# Mutating an antibody Fv against a FeoA-like protein

An arginine sits in a proline-containing loop of the target, beside strands that carry a histidine, a cysteine and several nonpolar side chains. The target is a ferrous iron transporter FeoA-like domain-containing protein from Pseudomonadota, and the binder was an antibody Fv.

Target sequence: MGMTLEELARGQIARVIGFRSEDSGLEPKLREIGFAEDDEVEIVHFGPLMARPVCVRLNRTLIALRRNEAAAIEVSIG

Starting design: VH: QVQLVQSGAEVKKPGASVKVSCKAFGYTFTLHAIHWVRQAPGQGLEWVGWILIFAGMTNYAQKFQGRVTMTRDTSISTAYMELSRLRSDDTAVYYCARSEFESTYFDIWGQGTMVTVSS VL: DIQMTQSPSSVSASVGDRVTIACRASESISNYLNWYQQRPGKAPQLLIYAASNLASGVPSRFSGSGSGTDFTLTINSLQPEDFATYYCQQGYGEDYTFGGGTKLEIK

A model of the two together, with the target as the first chain:
């Protein structure tokens, strides 16, 4: 079982290896946003609470994800 | 110097829409959130919602769901709030306010924009 | 929504007095409680963040305390410029909310 994007430390760089979620609609939304296998990701800023989004760098772009969305992205530290 | 400068006062009839602008100066606009807070005459402060500037992601207070839209144009460091289907109890001063992404408080406020809704 | 109850709604005091303003949350908000000062005709200004931290440029006669549901703003040795309305605000929930305000008037 791999780790998720939400489990990264701030500034820790990883690569997307897949997706996991009980919500079948979440993976299509994340792919529509631009996430795909082998993309480079890192958490740039955490929100102050679980109710606030995190700022994720996806390759060269900043994306806002809720914590449950970040938890649906499987990653590997290189 | 860090500041937020809002558009001028508006007078509207019930049923119309209003769009208020909030231009940021003196800081990196994309790295913060803009909140909108209103204050009816003689009343307290009421939070309307926020927009995360870098992503355009929004969160609106339940009371305003379906009537408010928050947007931004990063090329001119400006945030917008549009409120539709106005009614007389929407008469208020509308403030924009900045928060750092990692904080929950509003450290810089605009001067306010009076919106008057009258028939 | 997390309801914020401020008391008193107004208070009369003299220059030099010590004033205490209370704010209660309907559920625990940890220390995610902020205070603002609003002078007549002006935008609010941040006074205190995270229950007890003074914002930049705020005089040390202001202090905040509390955690969980009960919070207090204290103003020691009131000055003429302190006569204003004070608001607490919670930043814990998804929707943010303000207290109803406390108007501080000169006696």
């Amino acid at each position: 079982m791999g780790m998720t994007l939400e489990e990264l430390a701030r500034g820790q760089i990883a690569r997307v290896i897949g997706f996991r979620s009980e919500d079948s609609g979440l993976e299509p939304k994340l792919r529509e946003i631009g996430f795909a296998e082998d993309d480079e990701v890192e958490i740039v800023h955490f929100g102050p609470l679980m109710a606030r989004p995190v700022c994720v760098r996806l390759n060269r772009t900043l994306i806002a994800l809720r914590r449950n969305e970040a938890a649906a992205i499987e990653v590997s530290i290189g | 110097q860090v500041q937020l400068v809002q558009s001028g006062a508006e007078v509207k009839k019930p049923g119309a829409s209003v769009k208020v602008s909030c231009k940021a100066f003196g800081y990196t606009f994309t790295l913060h959130a803009i909140h909108w807070v209103r204050q009816a005459p003689g009343q307290g402060l009421e939070w309307v919602g926020w927009i995360l500037i870098f992503a355009g992601m929004t969160n609106y207070a339940q009371k305003f769901q379906g009537r408010v839209t928050m947007t931004r144009d990063t090329s001119i460091s400006t945030a917008y709030m549009e409120l539709s289907r106005l009614r007389s109890d929407d008469t208020a001063v509308y403030y924009c306010a900045r928060s750092e992404f990692e904080s929950t408080y509003f450290d810089i406020w605009g001067q306010g924009t009076m919106v008057t809704v009258s028939s | 929504d997390i309801q914020m109850t401020q008391s008193p709604s107004s208070v009369s005091a003299s220059v030099g007095d010590r004033v205490t303003i209370a704010c209660r949350a309907s559920e625990s908000i940890s220390n995610y409680l902020n205070w603002y000062q609003q002078r007549p005709g002006k935008a609010p200004q941040l006074l205190i963040y995270a229950a007890s931290n003074l914002a930049s440029g705020v005089p040390s006669r202001f202090s905040g305390s509390g955690s969980g549901t009960d919070f207090t703003l204290t103003i020691n040795s009131l000055q003429p410029e302190d006569f204003a309305t004070y608001y607490c605000q919670q930043g814990y929930g998804e929707d943010y909310t303000f207290g109803g305000g406390t108007k501080l008037e000169i006696k």

Every outcome here rests on scoring the interface of a predicted structure, and nothing was measured. H: and L: mark the binder's heavy and light chains, unprefixed residues belong to the target, and numbering is sequential along each chain. Each mutant was made from, and compared with, the best design so far, called the working design.

## H:T104S

H:Thr104, in CDR-H3, rested against Pro48. Changing it to serine was predicted to weaken binding, and the mutant could not be placed reliably on the target. Serine lacks threonine's methyl group, which may have supplied useful contact with the proline ring.

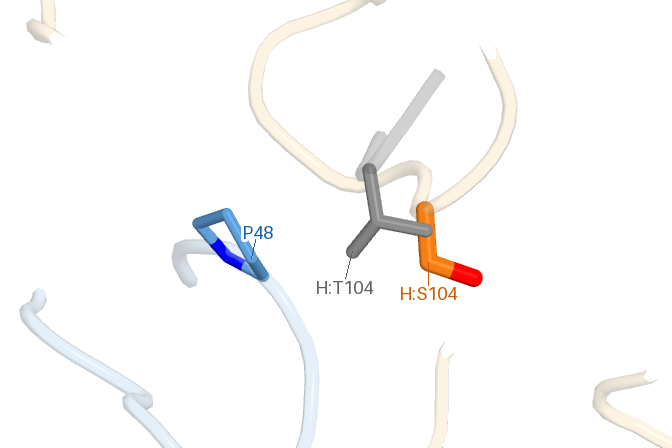
H:T104S beside Pro48, with the old side chain in gray, the new one in orange and the target in blue. Throughout, dashed lines are the polar contacts of just the one model drawn; only those that persist from model to model count as bonds in the text.

## H:E102W

Tryptophan replaced H:Glu102, a CDR-H3 residue that formed a salt bridge with Arg10 and both touched and hydrogen-bonded to His45. The mutant was superior by the score and became the working design. H:Trp102 lay against His45 without those polar bonds, while H:Phe101 gained contact with Pro53 and H:Trp50 lost it. A broad ring probably suited the histidine better than a carboxylate, which is costly to withdraw from water.

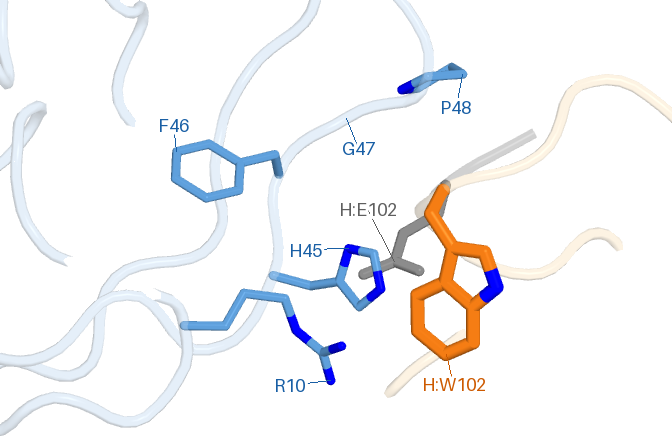
H:E102W with Arg10 and the stretch from His45 to Pro48.

## H:F54Y and H:T104R

H:Phe54, in CDR-H2, covered Cys55, Leu62, Ile63 and Ala64, while H:Thr104 met Pro48. Mutating them to tyrosine and arginine brought a large predicted loss, with no dependable pose. Both mutations put more polar groups near nonpolar surface, and either could have been responsible.

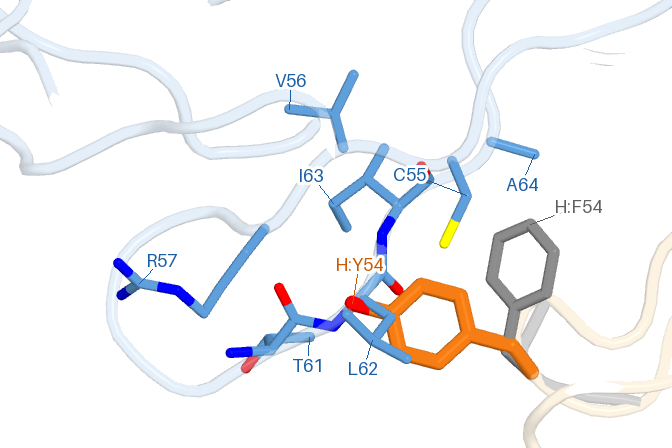
H:F54Y laid onto the earlier design's pose, near Cys55, Leu62, Ile63 and Ala64.

## L:Y96W

In CDR-L3, L:Tyr96 hydrogen-bonded to the loop arginine, Arg52. Tryptophan here was inferior by the score. It only grazed Arg52, and L:Tyr32 lost a hydrogen bond to the Pro48 backbone, although H:Ala55 gained contact with Ala64. The likely cost was the tyrosine hydroxyl, since tryptophan has no comparable acceptor to offer arginine.

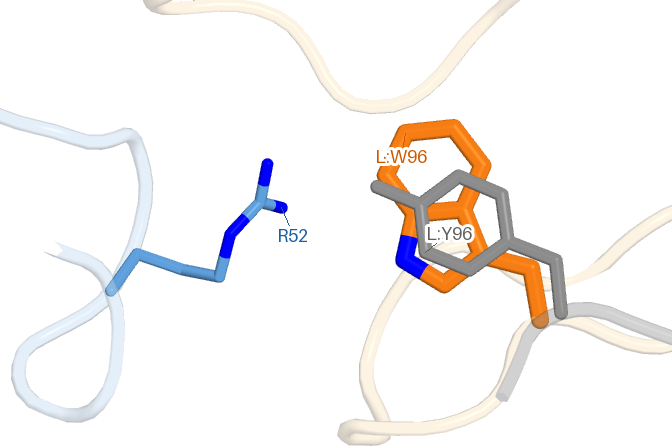
L:Y96W next to Arg52.

## H:F101I

H:Phe101, in CDR-H3, lay across His45, Phe46, Gly47, Pro53, Val54 and Cys55. Isoleucine in its place was predicted to weaken binding greatly. No convincing pose emerged, perhaps because a smaller, branched side chain could not span the surface that the flat ring had covered.

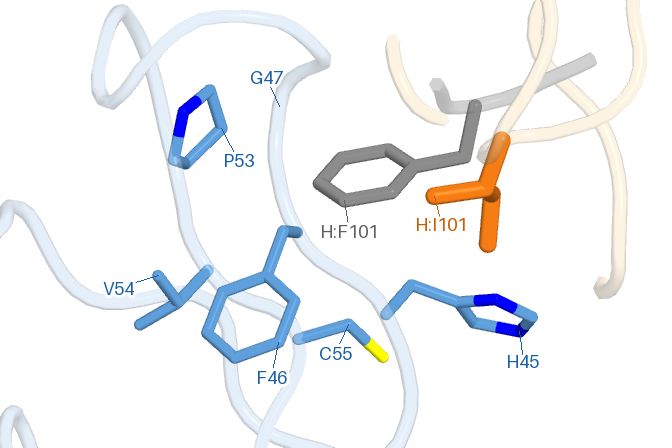
H:F101I among His45 to Gly47 and Pro53 to Cys55.

## L:G93S

Serine replaced L:Gly93, whose backbone hydrogen-bonded to Arg52 from CDR-L3. The result was a predicted loss, so glycine stayed. The serine made no consistent target contact, suggesting that in this setting the loop no longer presented its backbone to the arginine in the same way.

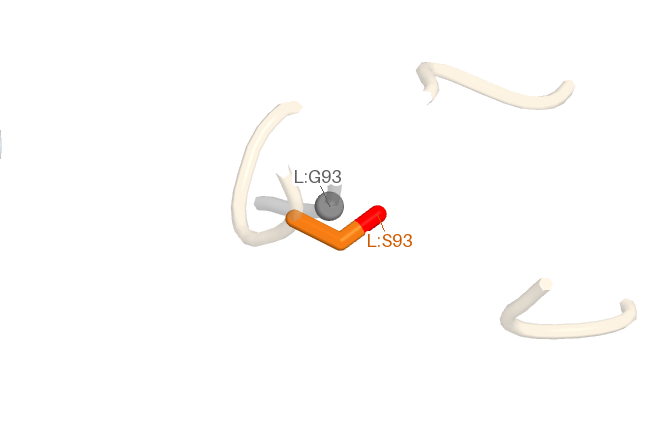
L:G93S, with no target residue near enough to draw.

## H:T28S

H:Thr28, in CDR-H1, had no persistent contact with the target. Serine there gave a predicted gain and joined H:Trp102 in the working design. It had no persistent contact either, so the contacts do not explain the improvement.

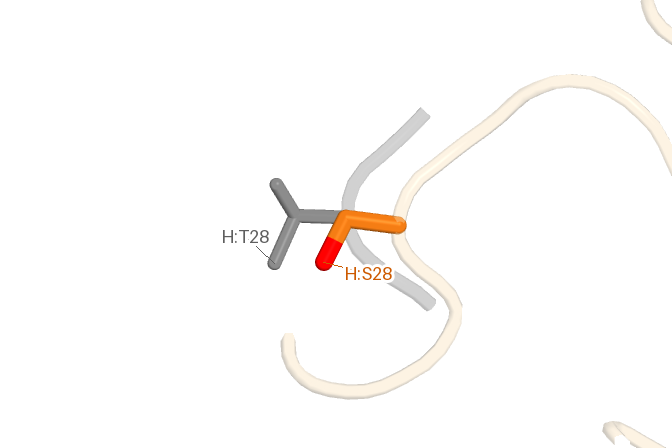
H:T28S, with no target residue within drawing range.

## H:M57Q and H:F101S

Glutamine replaced H:Met57, which touched Pro53 and Ala64 from CDR-H2, and serine replaced H:Phe101, which spanned the surface between His45 and Cys55. This mutant was far inferior by the score, and its placement was uncertain. Losing nonpolar contact was a plausible cause, but the two effects could not be separated.

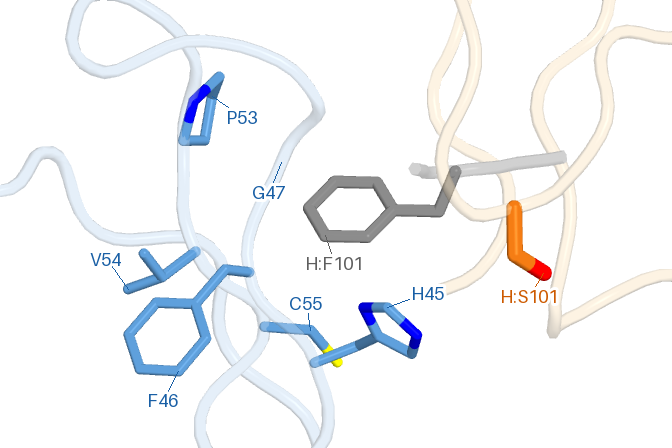
H:F101S superimposed on the earlier design's pose, with His45 to Gly47 and Pro53 to Cys55.

## H:W102E

H:Trp102, lying against His45, was changed back to glutamate. A large predicted loss followed. Yet the glutamate recovered its Arg10 salt bridge, touched and hydrogen-bonded to His45, and added a hydrogen bond to the Phe46 backbone. These polar bonds apparently did not repay the cost of desolvating a charge and giving up the ring.

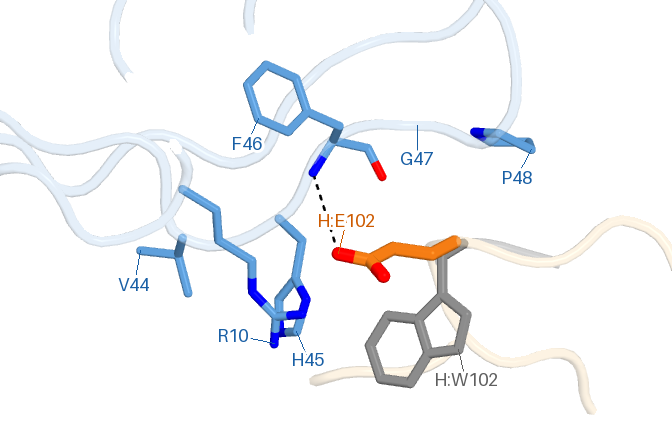
H:W102E with Arg10 and Val44 to Pro48.

## H:F54L

Leucine took the place of H:Phe54 over Cys55, Leu62, Ile63 and Ala64. The mutation was predicted to weaken binding sharply and left no trustworthy pose. Because leucine is also nonpolar, the ring's size and flat shape probably mattered beyond hydrophobicity alone.

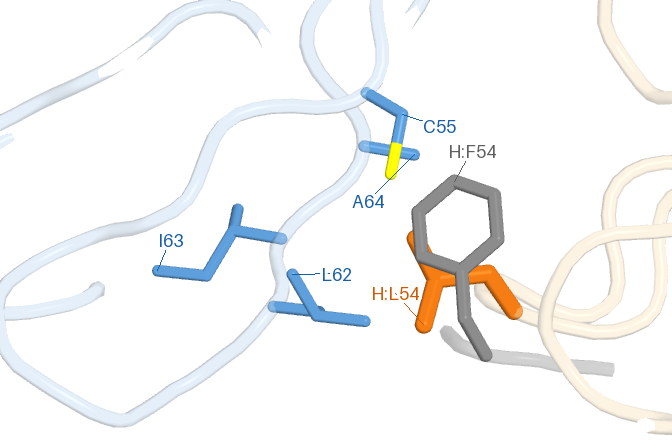
H:F54L facing Cys55, Leu62, Ile63 and Ala64.

## H:F101Y

This mutation added a hydroxyl to H:Phe101, the ring contacting His45 to Gly47 and Pro53 to Cys55. By the score, the mutant was greatly inferior. Its position on the target was unresolved, but the hydroxyl may have lacked either room or a hydrogen-bonding partner.

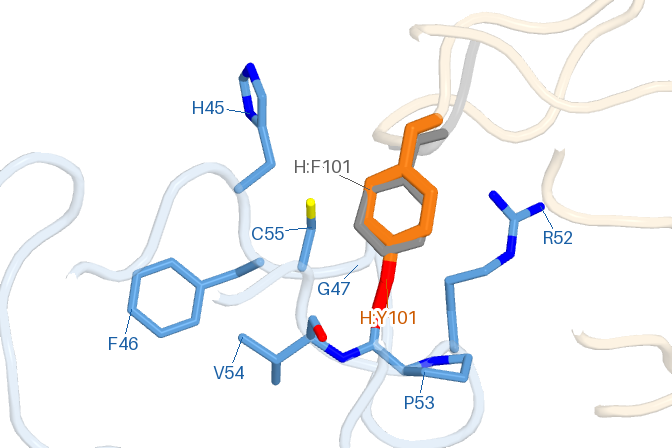
H:F101Y with His45 to Gly47 and Arg52 to Cys55.

## H:F101I with H:Ser28 present

Isoleucine again replaced H:Phe101 on the surface between His45 and Cys55, now in a working design carrying H:Ser28. The predicted loss was again large, without a reliable pose. Together with the tyrosine result, this suggested a need for both the shape and the nonpolar edge of phenylalanine.

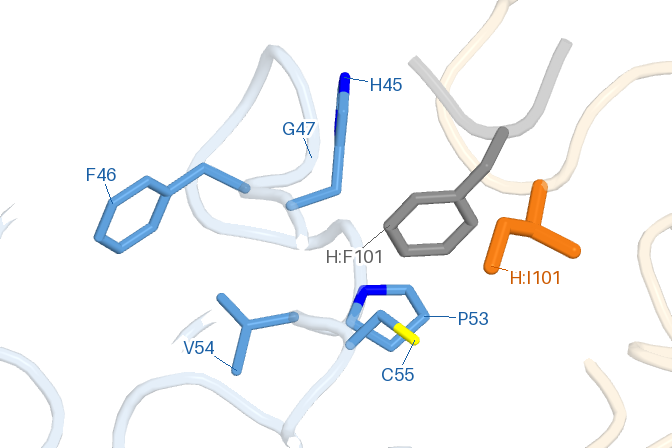
H:F101I near His45, Phe46, Gly47, Pro53, Val54 and Cys55.

## H:A33Y and L:G93S

H:Ala33, in CDR-H1, became tyrosine, and L:Gly93 became serine. Neither old residue held a steady target contact in the current working design's model. The pair was predicted to strengthen binding greatly, and both mutations were carried forward.

H:Tyr33 only brushed Pro53, but the backbones of L:Gly91, L:Tyr92 and L:Ser93 all gained hydrogen bonds to Arg52, and H:Leu31 reached Cys55. Arginine can donate hydrogen bonds in several directions, so a loop settling around it could explain the gain. L:G93S alone had been inferior earlier, and H:A33Y was never tried alone, so neither could be given sole credit.

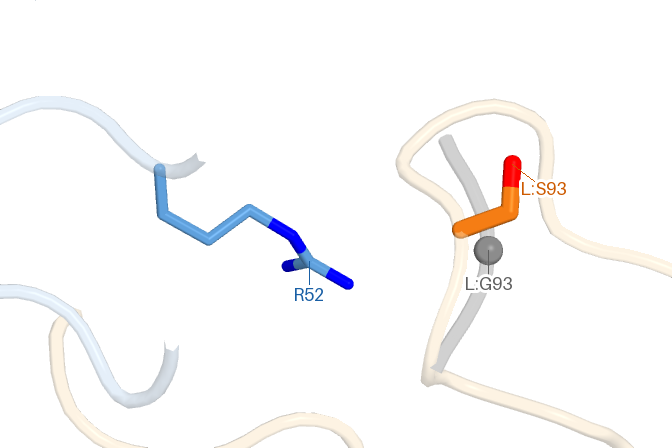
L:G93S alongside Arg52.

## H:L31Y and H:W102F

Tyrosine replaced H:Leu31, which met Cys55 from CDR-H1, and phenylalanine replaced H:Trp102 on His45. The combination was inferior by the score. H:Tyr31 contacted His45, Cys55 and Leu62, whereas H:Phe102 left His45 and merely skimmed Phe46 and Pro48. The wider reach at H:31 may not have offset the smaller ring at H:102, though neither mutation was tested separately.

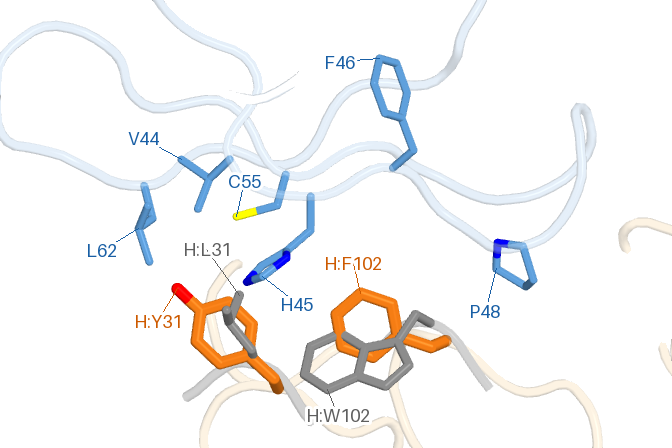
H:L31Y and H:W102F around His45, Phe46, Pro48, Cys55 and Leu62.

## H:H32F and H:W102E

H:His32, a CDR-H1 residue without lasting target contact, became phenylalanine, while H:Trp102 on His45 became glutamate. Together they produced a large predicted loss. H:Phe32 found no steady partner, and H:Glu102 bonded to Arg10 and His45. H:Leu31 shifted from Cys55 to His45 and H:Met57 reached Arg66, while H:Leu52 lost Pro53 and L:Tyr92 lost its backbone bond to Arg52. Given its earlier result alone, H:W102E was the likelier cause.

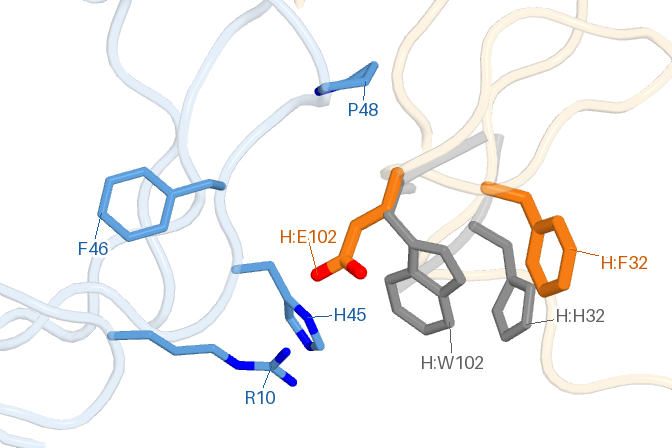
H:W102E and H:H32F with Arg10, His45, Phe46 and Pro48.

## L:Y92R and L:E94D

In CDR-L3, L:Tyr92 leaned on Leu49 and bonded to Arg52 through its backbone, while L:Glu94 lay against Arg52 and formed a salt bridge with Arg66. Changing them to arginine and aspartate was predicted to weaken binding substantially.

L:Arg92 scarcely reached Leu49, and L:Asp94 grazed Arg52 without the Arg66 bridge. The loop's backbone bonds to Arg52 disappeared, as did the contact of H:Leu52 with Pro53, and Arg52 instead engaged H:Tyr33 and the H:Ser103 backbone. A new positive charge near the arginine, a shorter acid, or both may have unsettled the loop.

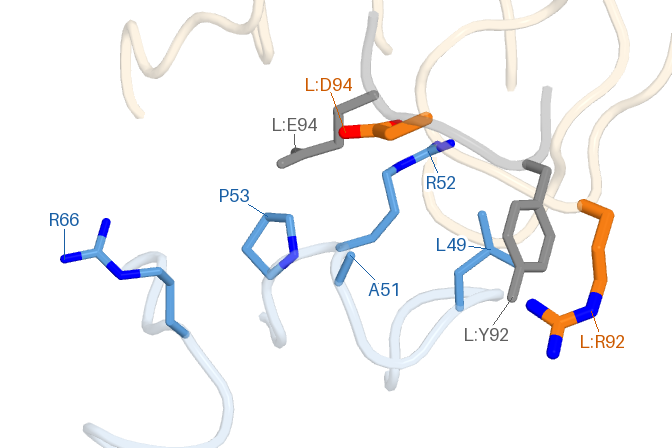
L:E94D and L:Y92R near Leu49, Arg52 and Arg66.

## H:F54Y and L:Y96D

Tyrosine replaced H:Phe54 over Cys55 and Leu62 to Ala64, and aspartate replaced L:Tyr96, a hydrogen-bond partner of Arg52. The mutant proved far inferior by the score.

H:Tyr54 kept the old contacts and added a hydrogen bond to the Ile63 backbone, L:Asp96 formed a salt bridge with Arg52, and H:Trp50 regained Pro53. However, H:Leu31 left Cys55, and Arg52 lost its L:Tyr92 backbone bond and its contact with L:Glu94. Burying the new polar groups may have cost more than their bonds returned, although each mutation's share was unknown.

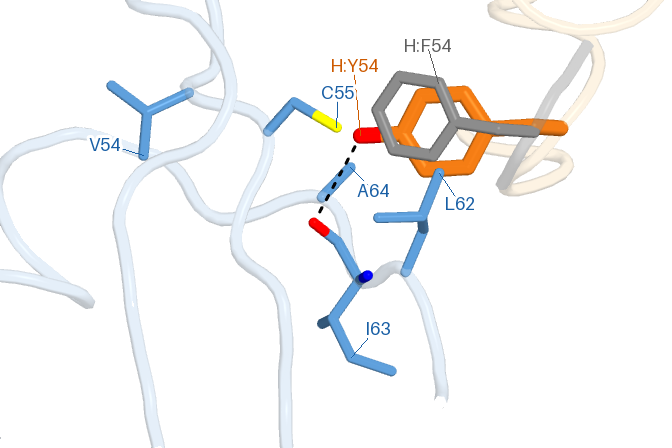
H:F54Y with Val54, Cys55 and Leu62 to Ala64.

## The final design

The best design overall carried H:T28S, H:A33Y, H:E102W and L:G93S. It was far superior to the start by the score, and its interface was predicted with confidence.

Final sequence: VH: QVQLVQSGAEVKKPGASVKVSCKAFGYSFTLHYIHWVRQAPGQGLEWVGWILIFAGMTNYAQKFQGRVTMTRDTSISTAYMELSRLRSDDTAVYYCARSEFWSTYFDIWGQGTMVTVSS VL: DIQMTQSPSSVSASVGDRVTIACRASESISNYLNWYQQRPGKAPQLLIYAASNLASGVPSRFSGSGSGTDFTLTINSLQPEDFATYYCQQGYSEDYTFGGGTKLEIK

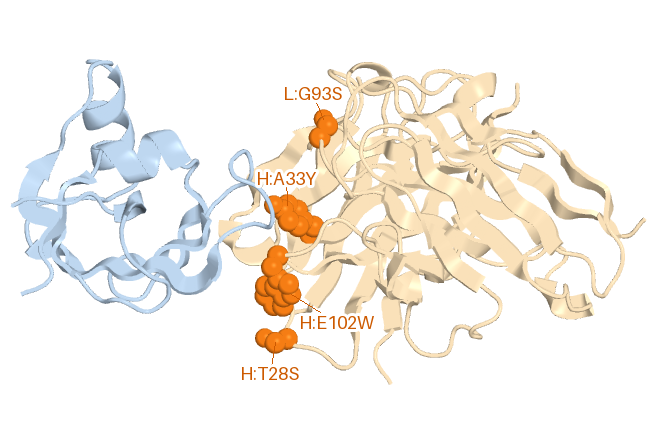
The whole final complex, with the target in pale blue, the binder in pale orange and the side chains that differ from the start as orange spheres.

## What this target wants from a binder

The predictions favored aromatic rings over the target's strands: H:Phe101 between His45 and Cys55, H:Phe54 on Cys55 and Leu62 to Ala64, and H:Trp102 against His45. Around them, nonpolar H:Leu31, H:Leu52 and H:Met57 covered Cys55, Pro53 and Ala64, and threonine was preferred to serine at H:104 beside Pro48.

At the target's loop, they favored hydrogen-bond acceptors around Arg52, supplied by the backbone of L:Gly91 to L:Ser93 and by L:Tyr96. L:Glu94 reached Arg66, while L:Tyr32 and L:Tyr92 rested on Leu49. Serine at L:93 was favored only in company with H:Tyr33, and the benefit of H:Ser28 remained unexplained.

The predictions argued against trading either key phenylalanine for an aliphatic or more polar residue, placing glutamate at H:102, or disturbing CDR-L3 around Arg52. Added salt bridges and hydrogen bonds did not by themselves bring a predicted gain when a well-placed ring was given up to make them.